# Shaping an antibody against the sulfur carrier protein ThiS

The target, ThiS from Saccharospirillum: MKILCNGDHLEVASETTLDVALSDYLNSPGAAAQGGLAVACNGEVVPRHQWSHWLLAEGDRLELFTAVAGG

The starting antibody Fv: VH: QVQLVQSGAEVKKPGSSVKVSCKASGGTFSDYVRHWVRQAPGQGLEYLGYIFPFQDRTNYNEKFKGRVTITADKSTSTAYMELSSLRSEDTAVYYCARPGDGSGYSSGAYWGQGTMVTVSS VL: DVVMTQSPLSLPVTLGQPASISCRSSQSLLDSSGYIILYWFQQRPGQSPRRLIYKASNRDSGVPDRFSGSGSGTDFTLKISRVEAEDVGVYYCMQGYSDPHTFGQGTKLEIK

Here is the predicted structure of the unmutated complex.
């Protein structure tokens, strides 16, 4: 299936969870374990504890951003 | 100690509907997909579709277009699969399944006991 | 739909001998991360299916190490190094790469 990540196209498998897609996009094993990163799927911020279970679907749009204290 | 317990066997007439339940215990119900799979007597496995209760997102095998509906009740931790306009070829054991707790591609780690649905005149 | 083709469909094996089951997909199951989205399930007589292998080669928890999975984008193999009596049942491969998920026809393993 095809998804968008910060405007970039990714092709991922049907059962791909958010944490796997993020690790692939960032080209870094364990990227889902990095602190200070936040992600929204279709405009909804996804809580970090859900990343390993968050099932992606065709056309999902991911927006990655740095989470900062106070702001 | 994830456990999926399905509703009991059903005998149905052609043209009617059946609704099979799958009650989960152990783990967070909303966090995991519920897959539905069936097996006709003496035959292989066939995928019906899924629900992701957290997002209320469903996906159906097009083969069953318009006949299958998958729902979830978060308050009872129960997923449902309803198949309408039943035919004799819908006679099968119906299974629900849940992914494992690991990340990624975890399809079918936990299975319900199966529900026999017999469609006969 | 992705077609999954298993061979053989019937596999009589002598107790203690190796067994090998082939599965072929009609398209590549390789994802962008380099993983192969292929599962193996065992169904013992009268029981629900049990997952043995995920991502083509990863054994599930509690699965004996005599089971191993291997393969490339379209050709996959499940091996049992020494068949035991408890291994009797039907084995299915399944792809999870494309919707709908699809199963092979099943391979019935019997002790001869």
């Amino acid at each position: 299936m095809k998804i968008l990540c910060n405007g970039d196209h990714l092709e991922v498998a049907s059962e791909t969870t958010l944490d796997v897609a993020l690790s692939d996009y960032l080209n870094s094993p364990g990227a889902a374990a990095q602190g200070g990163l936040a992600v929204a799927c279709n405009g909804e911020v996804v809580p970090r504890h859900q990343w390993s279970h968050w099932l992606l679907a065709e056309g999902d749009r991911l927006e990655l951003f740095t989470a900062v204290a106070g702001g | 100690q994830v456990q999926l317990v399905q509703s009991g066997a059903e005998v149905k007439k052609p043209g009617s509907s059946v609704k099979v339940s799958c009650k989960a215990s152990g783990g967070t119900f909303s966090d995991y997909v519920r897959h539905w799979v069936r097996q006709a007597p003496g035959q292989g496995l066939e995928y019906l579709g899924y629900i992701f209760p957290f997002q209320d997102r469903t996906n159906y095998n097009e083969k069953f277009k318009g006949r299958v509906t998958i729902t979830a009740d978060k308050s009872t931790s129960t997923a449902y699969m309803e198949l309408s306009s039943l035919r004799s070829e819908d006679t099968a054991v119906y299974y629900c399944a849940r992914p494992g707790d690991g990340s990624g591609y975890s399809s079918g780690a936990y299975w319900g006991q199966g529900t026999m649905v017999t469609v006969s005149s | 739909d992705v077609v999954m083709t298993q061979s053989p469909l019937s596999l009589p094996v002598t107790l203690g001998q190796p067994a090998s089951i082939s599965c072929r997909s009609s398209q590549s199951l390789l994802d962008s991360s380099g993983y192969i989205i292929l599962y193996w399930f065992q169904q013992r007589p009268g029981q629900s299916p049990r997952r043995l292998i995920y991502k083509a080669s990863n054994r599930d928890s509690g699965v004996p190490d005599r089971f191993s999975g291997s393969g490339s984008g379209t050709d996959f193999t499940l091996k049992i190094s020494r068949v035991e009596a408890e291994d009797v049942g039907v084995y299915y491969c399944m792809q999870g790469y494309s919707d709908p998920h699809t199963f092979g026809q099943g391979t019935k393993l019997e002790i001869k």

The site includes a largely polar stretch of the target around Ser14 and Glu15, and a patch of bulky side chains, His53, Trp54 and Leu55. Antibody residues are marked HC (heavy chain) or LC (light chain); unmarked residues belong to the target. Numbering is sequential along each chain. All structures and binding outcomes here are computed predictions, not experimental measurements.

Each step modifies the parent sequence, the best design so far.

## Step 1

Would HC p.Phe52Leu and p.Gly104Ser, with LC p.Asp31Ser and p.Ile37Leu, compromise the antibody's hold?

Prediction: Yes, they likely would.

In the parent, HC Phe52 rests against Trp54 and Leu55, the HC Gly104 backbone hydrogen-bonds to Thr17, and both LC residues lie by Ala13. The variant cannot be placed reliably, so the lost aromatic ring is only a suspect. The parent stays.

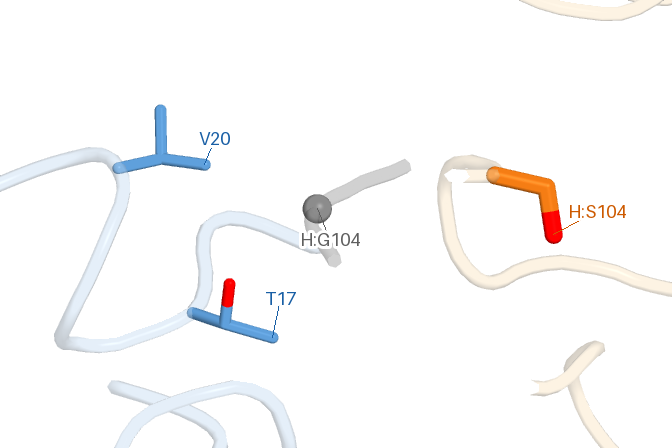
HC p.Gly104Ser overlaid on the parent's pose near Thr17 and Val20, with the old residue gray, the new orange and the target blue. Here and below, any dashes link polar atoms that lie close in one sampled model; only those that persist from model to model count as bonds in the text.

## Step 2

Do HC p.Ser107Lys and p.Ala109Glu weaken the interaction?

Prediction: Yes, they weaken it.

HC Ser107 hydrogen-bonds to Glu15, while HC Ala109 makes no lasting contact. Lysine complements glutamate's charge but may be too long here; no trustworthy structure is available to check. Neither substitution is kept.

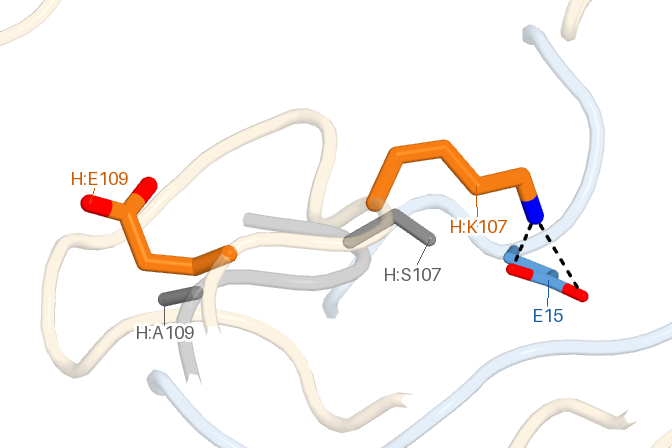
HC p.Ser107Lys and p.Ala109Glu with Glu15.

## Step 3

How do HC p.Asp31Tyr and p.Phe52His look for binding?

Prediction: Very promising: binding improves greatly.

HC Tyr31 lies against His53, as the aspartate did, but offers a broad ring. HC His52 trades phenylalanine's packing against Trp54 and Leu55 for a hydrogen bond to the His53 backbone, and HC Gln55 gains contact with Leu55. Either substitution could explain the gain, and both enter the parent sequence.

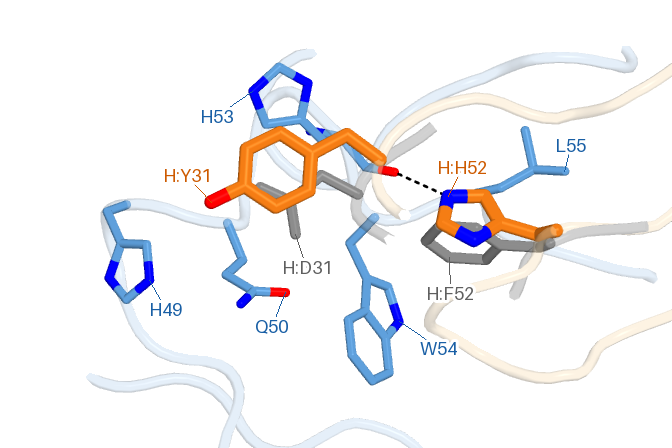
HC p.Asp31Tyr and p.Phe52His with His53, Trp54 and Leu55.

## Step 4

Is binding lower or higher after HC p.Gly104Asn and LC p.Tyr39Lys?

Prediction: Lower.

LC Lys39 replaces a hydrogen bond to Glu15 with a salt bridge, but HC Asn104 loses glycine's backbone bond to Thr17. HC Ser103 and HC Ser107 also lose hydrogen bonds, and HC Tyr31 shifts from His53 to His49. These disruptions seem to outweigh the new charge pair. The parent stands.

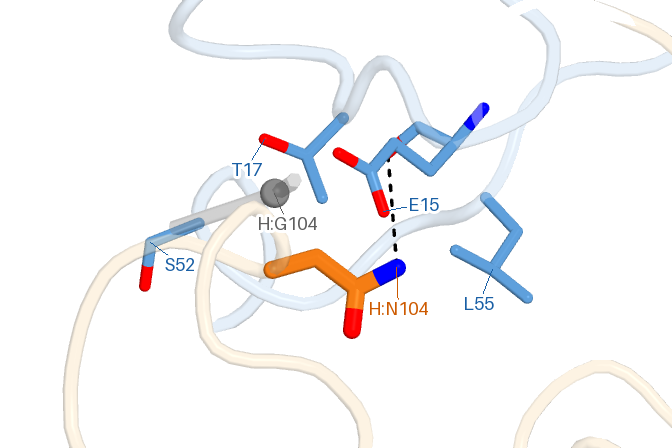
HC p.Gly104Asn with Glu15, Thr17 and Ser52.

## Step 5

Would HC p.Tyr32Arg and LC p.Ser32Glu compromise the hold?

Prediction: Yes, probably severely.

HC Tyr32 leans on His53, and LC Ser32 hydrogen-bonds to Asp24. Glutamate might repel that aspartate, and arginine might replace the ring poorly, though the variant's placement is uncertain. Both are discarded.

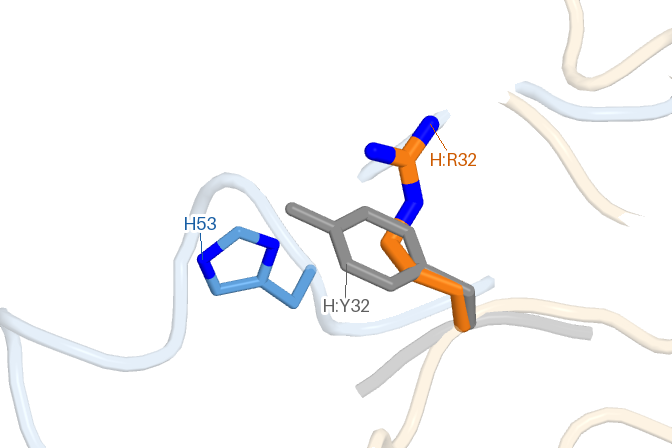
HC p.Tyr32Arg overlaid on the parent's pose beside His53.

## Step 6

Do HC p.Gln55Leu and LC p.Tyr39Lys weaken the interaction?

Prediction: Yes, greatly.

HC Gln55 nestles against Trp54 and Leu55 and hydrogen-bonds to the latter's backbone, which a leucine side chain cannot do. LC Tyr39, a partner of Glu15, goes too. Without a dependable structure the cause remains open, and the parent is unchanged.

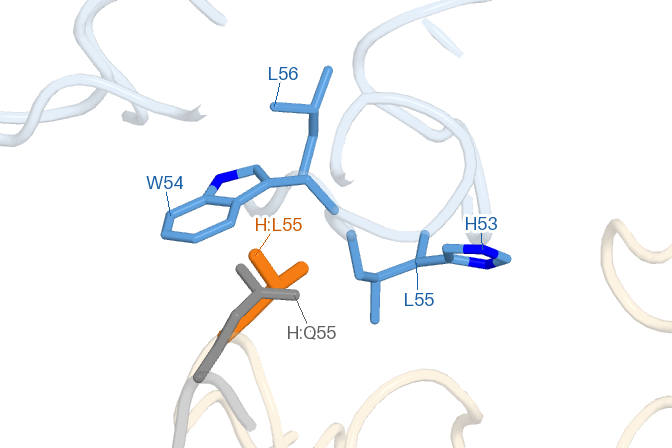
HC p.Gln55Leu overlaid on the parent's pose near Trp54 and Leu55.

## Step 7

How do HC p.Gln55Trp and LC p.Asp99Tyr look for binding?

Prediction: Very poor; binding deteriorates sharply.

LC Asp99 only grazes Ser14, whereas HC Gln55 both packs and hydrogen-bonds. Large rings may crowd either position, but no convincing arrangement emerges to confirm this. Neither is retained.

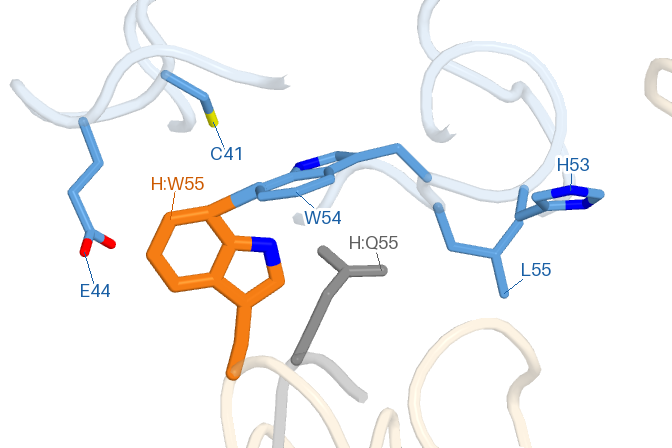
HC p.Gln55Trp with His53, Trp54 and Leu55.

## Step 8

Is binding lower or higher after HC p.His52Leu and p.Ser103Glu?

Prediction: Much lower.

Leucine cannot reproduce the hydrogen bond from HC His52 to the His53 backbone. HC Ser103 bonds to Asp19, which could repel a glutamate. Both explanations rest on the parent's contacts, since the variant's are unresolved. The parent stays.

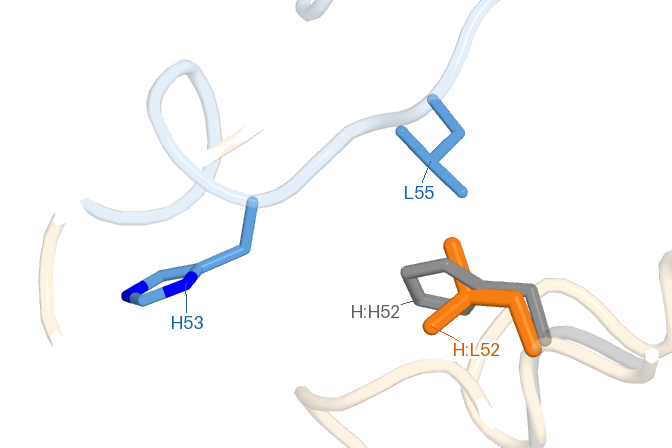
HC p.His52Leu with His53 and Leu55.

## Step 9

Would HC p.Tyr32Ala and LC p.Asp31Phe compromise the hold?

Prediction: Yes, likely by a wide margin.

Alanine removes a ring that meets His53, while phenylalanine adds bulk where LC Asp31 merely brushes Ala13. The bound arrangement is unclear, but together with step 5 this suggests that HC Tyr32 matters. Both substitutions are dropped.

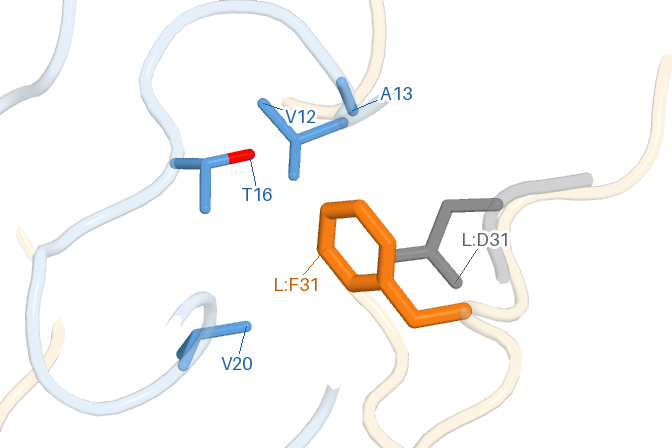
LC p.Asp31Phe with Val12, Ala13, Thr16 and Val20.

## Step 10

Do HC p.Phe54Leu and p.Tyr105Val, with LC p.Tyr97Leu and p.His101Lys, weaken the interaction?

Prediction: No, it is essentially unaffected.

HC Leu54 keeps contact with Gln50 and swaps Trp54 for His53, while HC Val105 gives up packing against Glu15. LC Leu97 retains a backbone bond to Ser14 and reaches Met1 and Glu11 instead of Ala13. LC Lys101 exchanges a bond to Ser14 for a salt bridge with Glu15, which loses its bonds to HC Ser107 and LC Tyr39. Gains and losses apparently cancel, and the parent remains.

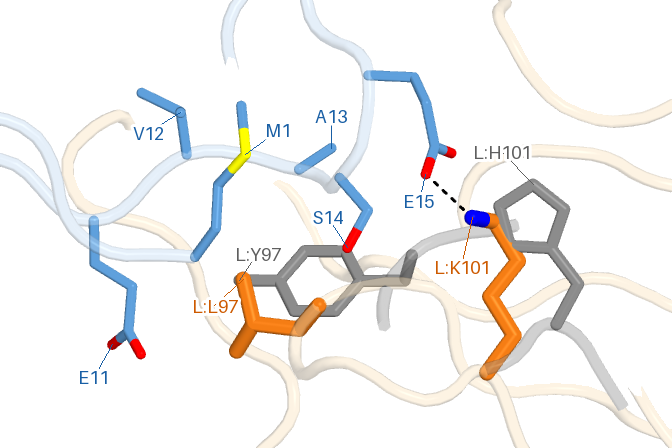
LC p.Tyr97Leu and p.His101Lys with Met1, Glu11, Ser14 and Glu15.

## Step 11

How do HC p.Gly104Ser and LC p.Asp31Ser look for binding?

Prediction: Promising: binding improves.

Where glycine offered only its backbone to Thr17, HC Ser104 hydrogen-bonds to Thr17 and to the backbones of Glu15 and Thr17. HC Tyr105 gains contact with Thr16, though HC Ser103 releases Asp19. LC residue 31 still only skims Ala13, but removing its charge may suit this acidic surface.

Both substitutions join the parent sequence. They also appeared in step 1, so a group's result need not apply to each member.

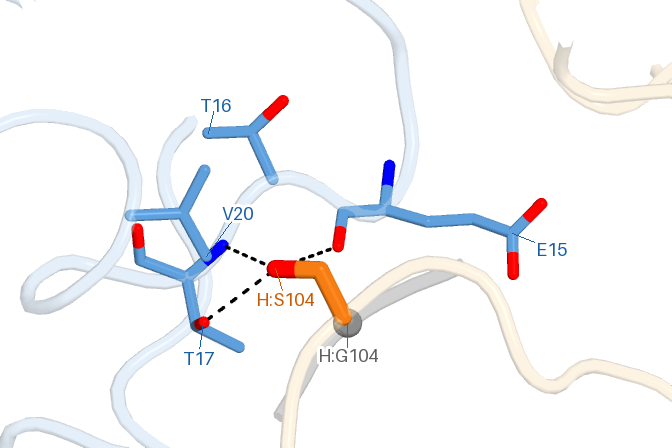
HC p.Gly104Ser with Glu15, Thr16 and Thr17.

## Step 12

Is binding lower or higher after HC p.Phe54Gln and p.Gly102Asp, with LC p.Ser32Thr and p.Ile37Leu?

Prediction: Higher.

Their own contacts do not explain it. LC Thr32 preserves the bond to Asp24, HC Gln54 loses phenylalanine's packing against Gln50 and Trp54, and the other two positions contact little before or after. Elsewhere, HC Ser104 loses its hydrogen bonds, while HC His35 now packs and bonds with Glu15, possibly a favorable trade. All four substitutions carry forward.

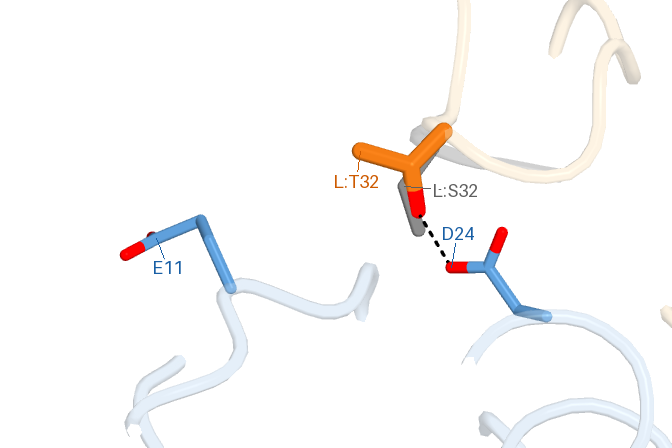
LC p.Ser32Thr with Glu11 and Asp24.

## Step 13

Would HC p.Tyr105Ile and LC p.Ser31Val compromise the hold?

Prediction: Yes, probably a great deal.

HC Tyr105 covers Glu15, Thr16 and Val20 and hydrogen-bonds to Thr16. Isoleucine, lacking ring and hydroxyl, meets Thr17, His53 and Leu55 instead, while LC residue 31 remains peripheral. HC His35 leaves Glu15 and HC Tyr31 leaves His53, suggesting that the whole antibody shifts. The parent stands.

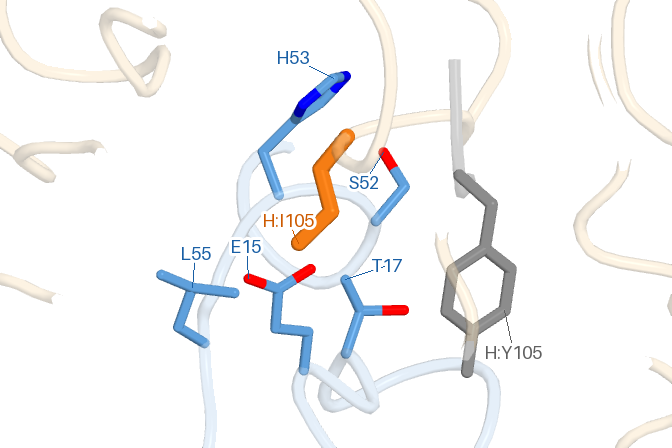
HC p.Tyr105Ile near Thr17, His53 and Leu55, with the parent overlaid on the variant's pose.

## Step 14

Do HC p.Arg34His and p.Thr58Ile weaken the interaction?

Prediction: Yes, drastically.

Neither position steadily touches the target before or after, yet HC His35 and HC Ser107 lose their bonds to Glu15. The effect is presumably indirect, through support of the binding loops. Neither substitution is kept.

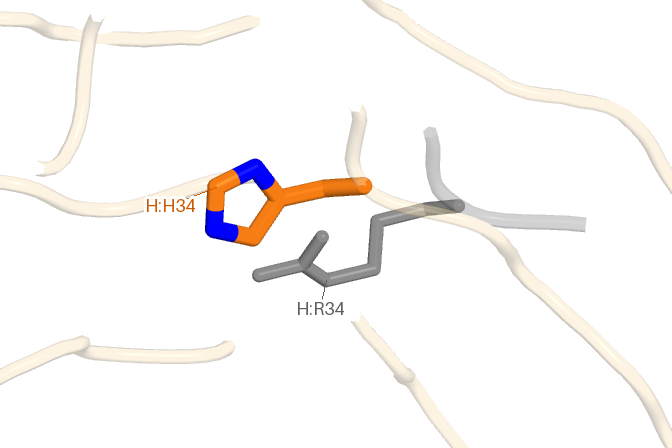
HC p.Arg34His, with no target residue near enough to draw.

## Step 15

How do HC p.Tyr31Ser, p.Tyr50Asp and p.Tyr105Arg, with LC p.Tyr97Arg, look for binding?

Prediction: Very poor; binding deteriorates steeply.

In that order, these tyrosines press against His53, Leu55, the surface around Thr16, and Ala13. Small or charged replacements probably strip packing from across the site, although the variant cannot be positioned with confidence. The parent stays.

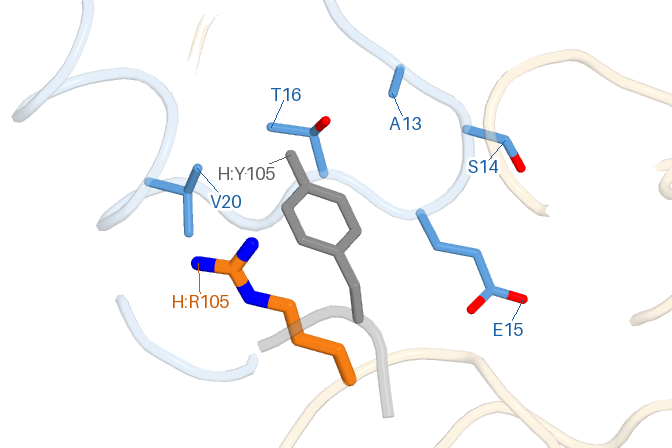
HC p.Tyr105Arg overlaid on the parent's pose near Glu15, Thr16 and Val20.

## Step 16

Is binding lower or higher after HC p.Tyr31His and p.His35Tyr?

Prediction: Lower.

HC His31 only grazes His53, and HC Tyr35 keeps the hydrogen bond to Glu15 without histidine's packing. LC Asp99 also loses a bond to Ser14. New bonds from HC Ser104 to Thr17 and Asp19 apparently cannot compensate, and the parent is retained.

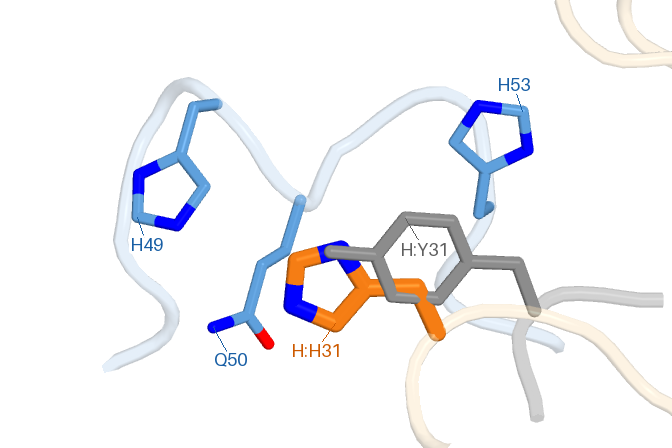
HC p.Tyr31His with His49, Gln50 and His53.

## What does this target want?

The best design combines steps 3, 11 and 12. It is predicted to bind far better than the start, with moderate confidence in the modelled interface.

Its sequence: VH: QVQLVQSGAEVKKPGSSVKVSCKASGGTFSYYVRHWVRQAPGQGLEYLGYIHPQQDRTNYNEKFKGRVTITADKSTSTAYMELSSLRSEDTAVYYCARPGDDSSYSSGAYWGQGTMVTVSS VL: DVVMTQSPLSLPVTLGQPASISCRSSQSLLSTSGYILLYWFQQRPGQSPRRLIYKASNRDSGVPDRFSGSGSGTDFTLKISRVEAEDVGVYYCMQGYSDPHTFGQGTKLEIK

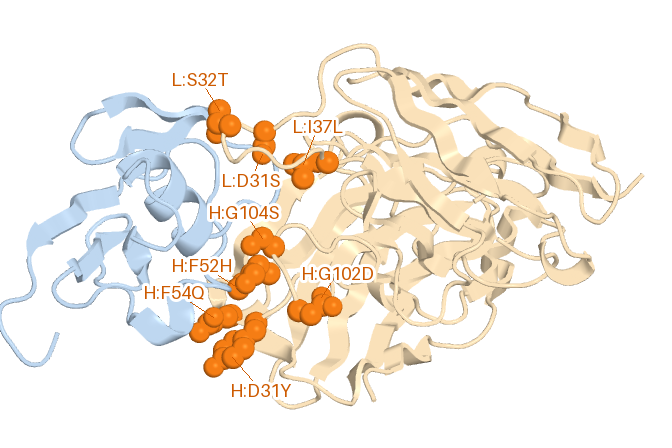
The final complex, with the target pale blue, the antibody pale orange and side chains that differ from the start as orange spheres.

Around His53, Trp54 and Leu55, the predictions favor packing combined with hydrogen bonds to the target's backbone. HC Tyr31, HC Val33 and HC Tyr50 provide aromatic or nonpolar surface, while HC His52, HC Gln55 and HC Arg57 provide the bonds, the arginine also pairing with Asp60.

Around Ser14 and Glu15, they favor hydrogen-bonding side chains (HC His35, HC Ser107, LC Asp99 and LC His101) flanked by the rings of HC Tyr105 and LC Tyr97. A small hydroxyl-bearing residue at LC position 32 suits Asp24.

They discourage acids facing Asp19 or Asp24, leucine at HC position 52, leucine or tryptophan at HC position 55, losing HC Tyr32, and changing HC Arg34 and HC Thr58 together. No variant adding lysine near Glu15 improves predicted binding, even when a salt bridge forms. Because every step combines substitutions, each single-position preference remains an inference.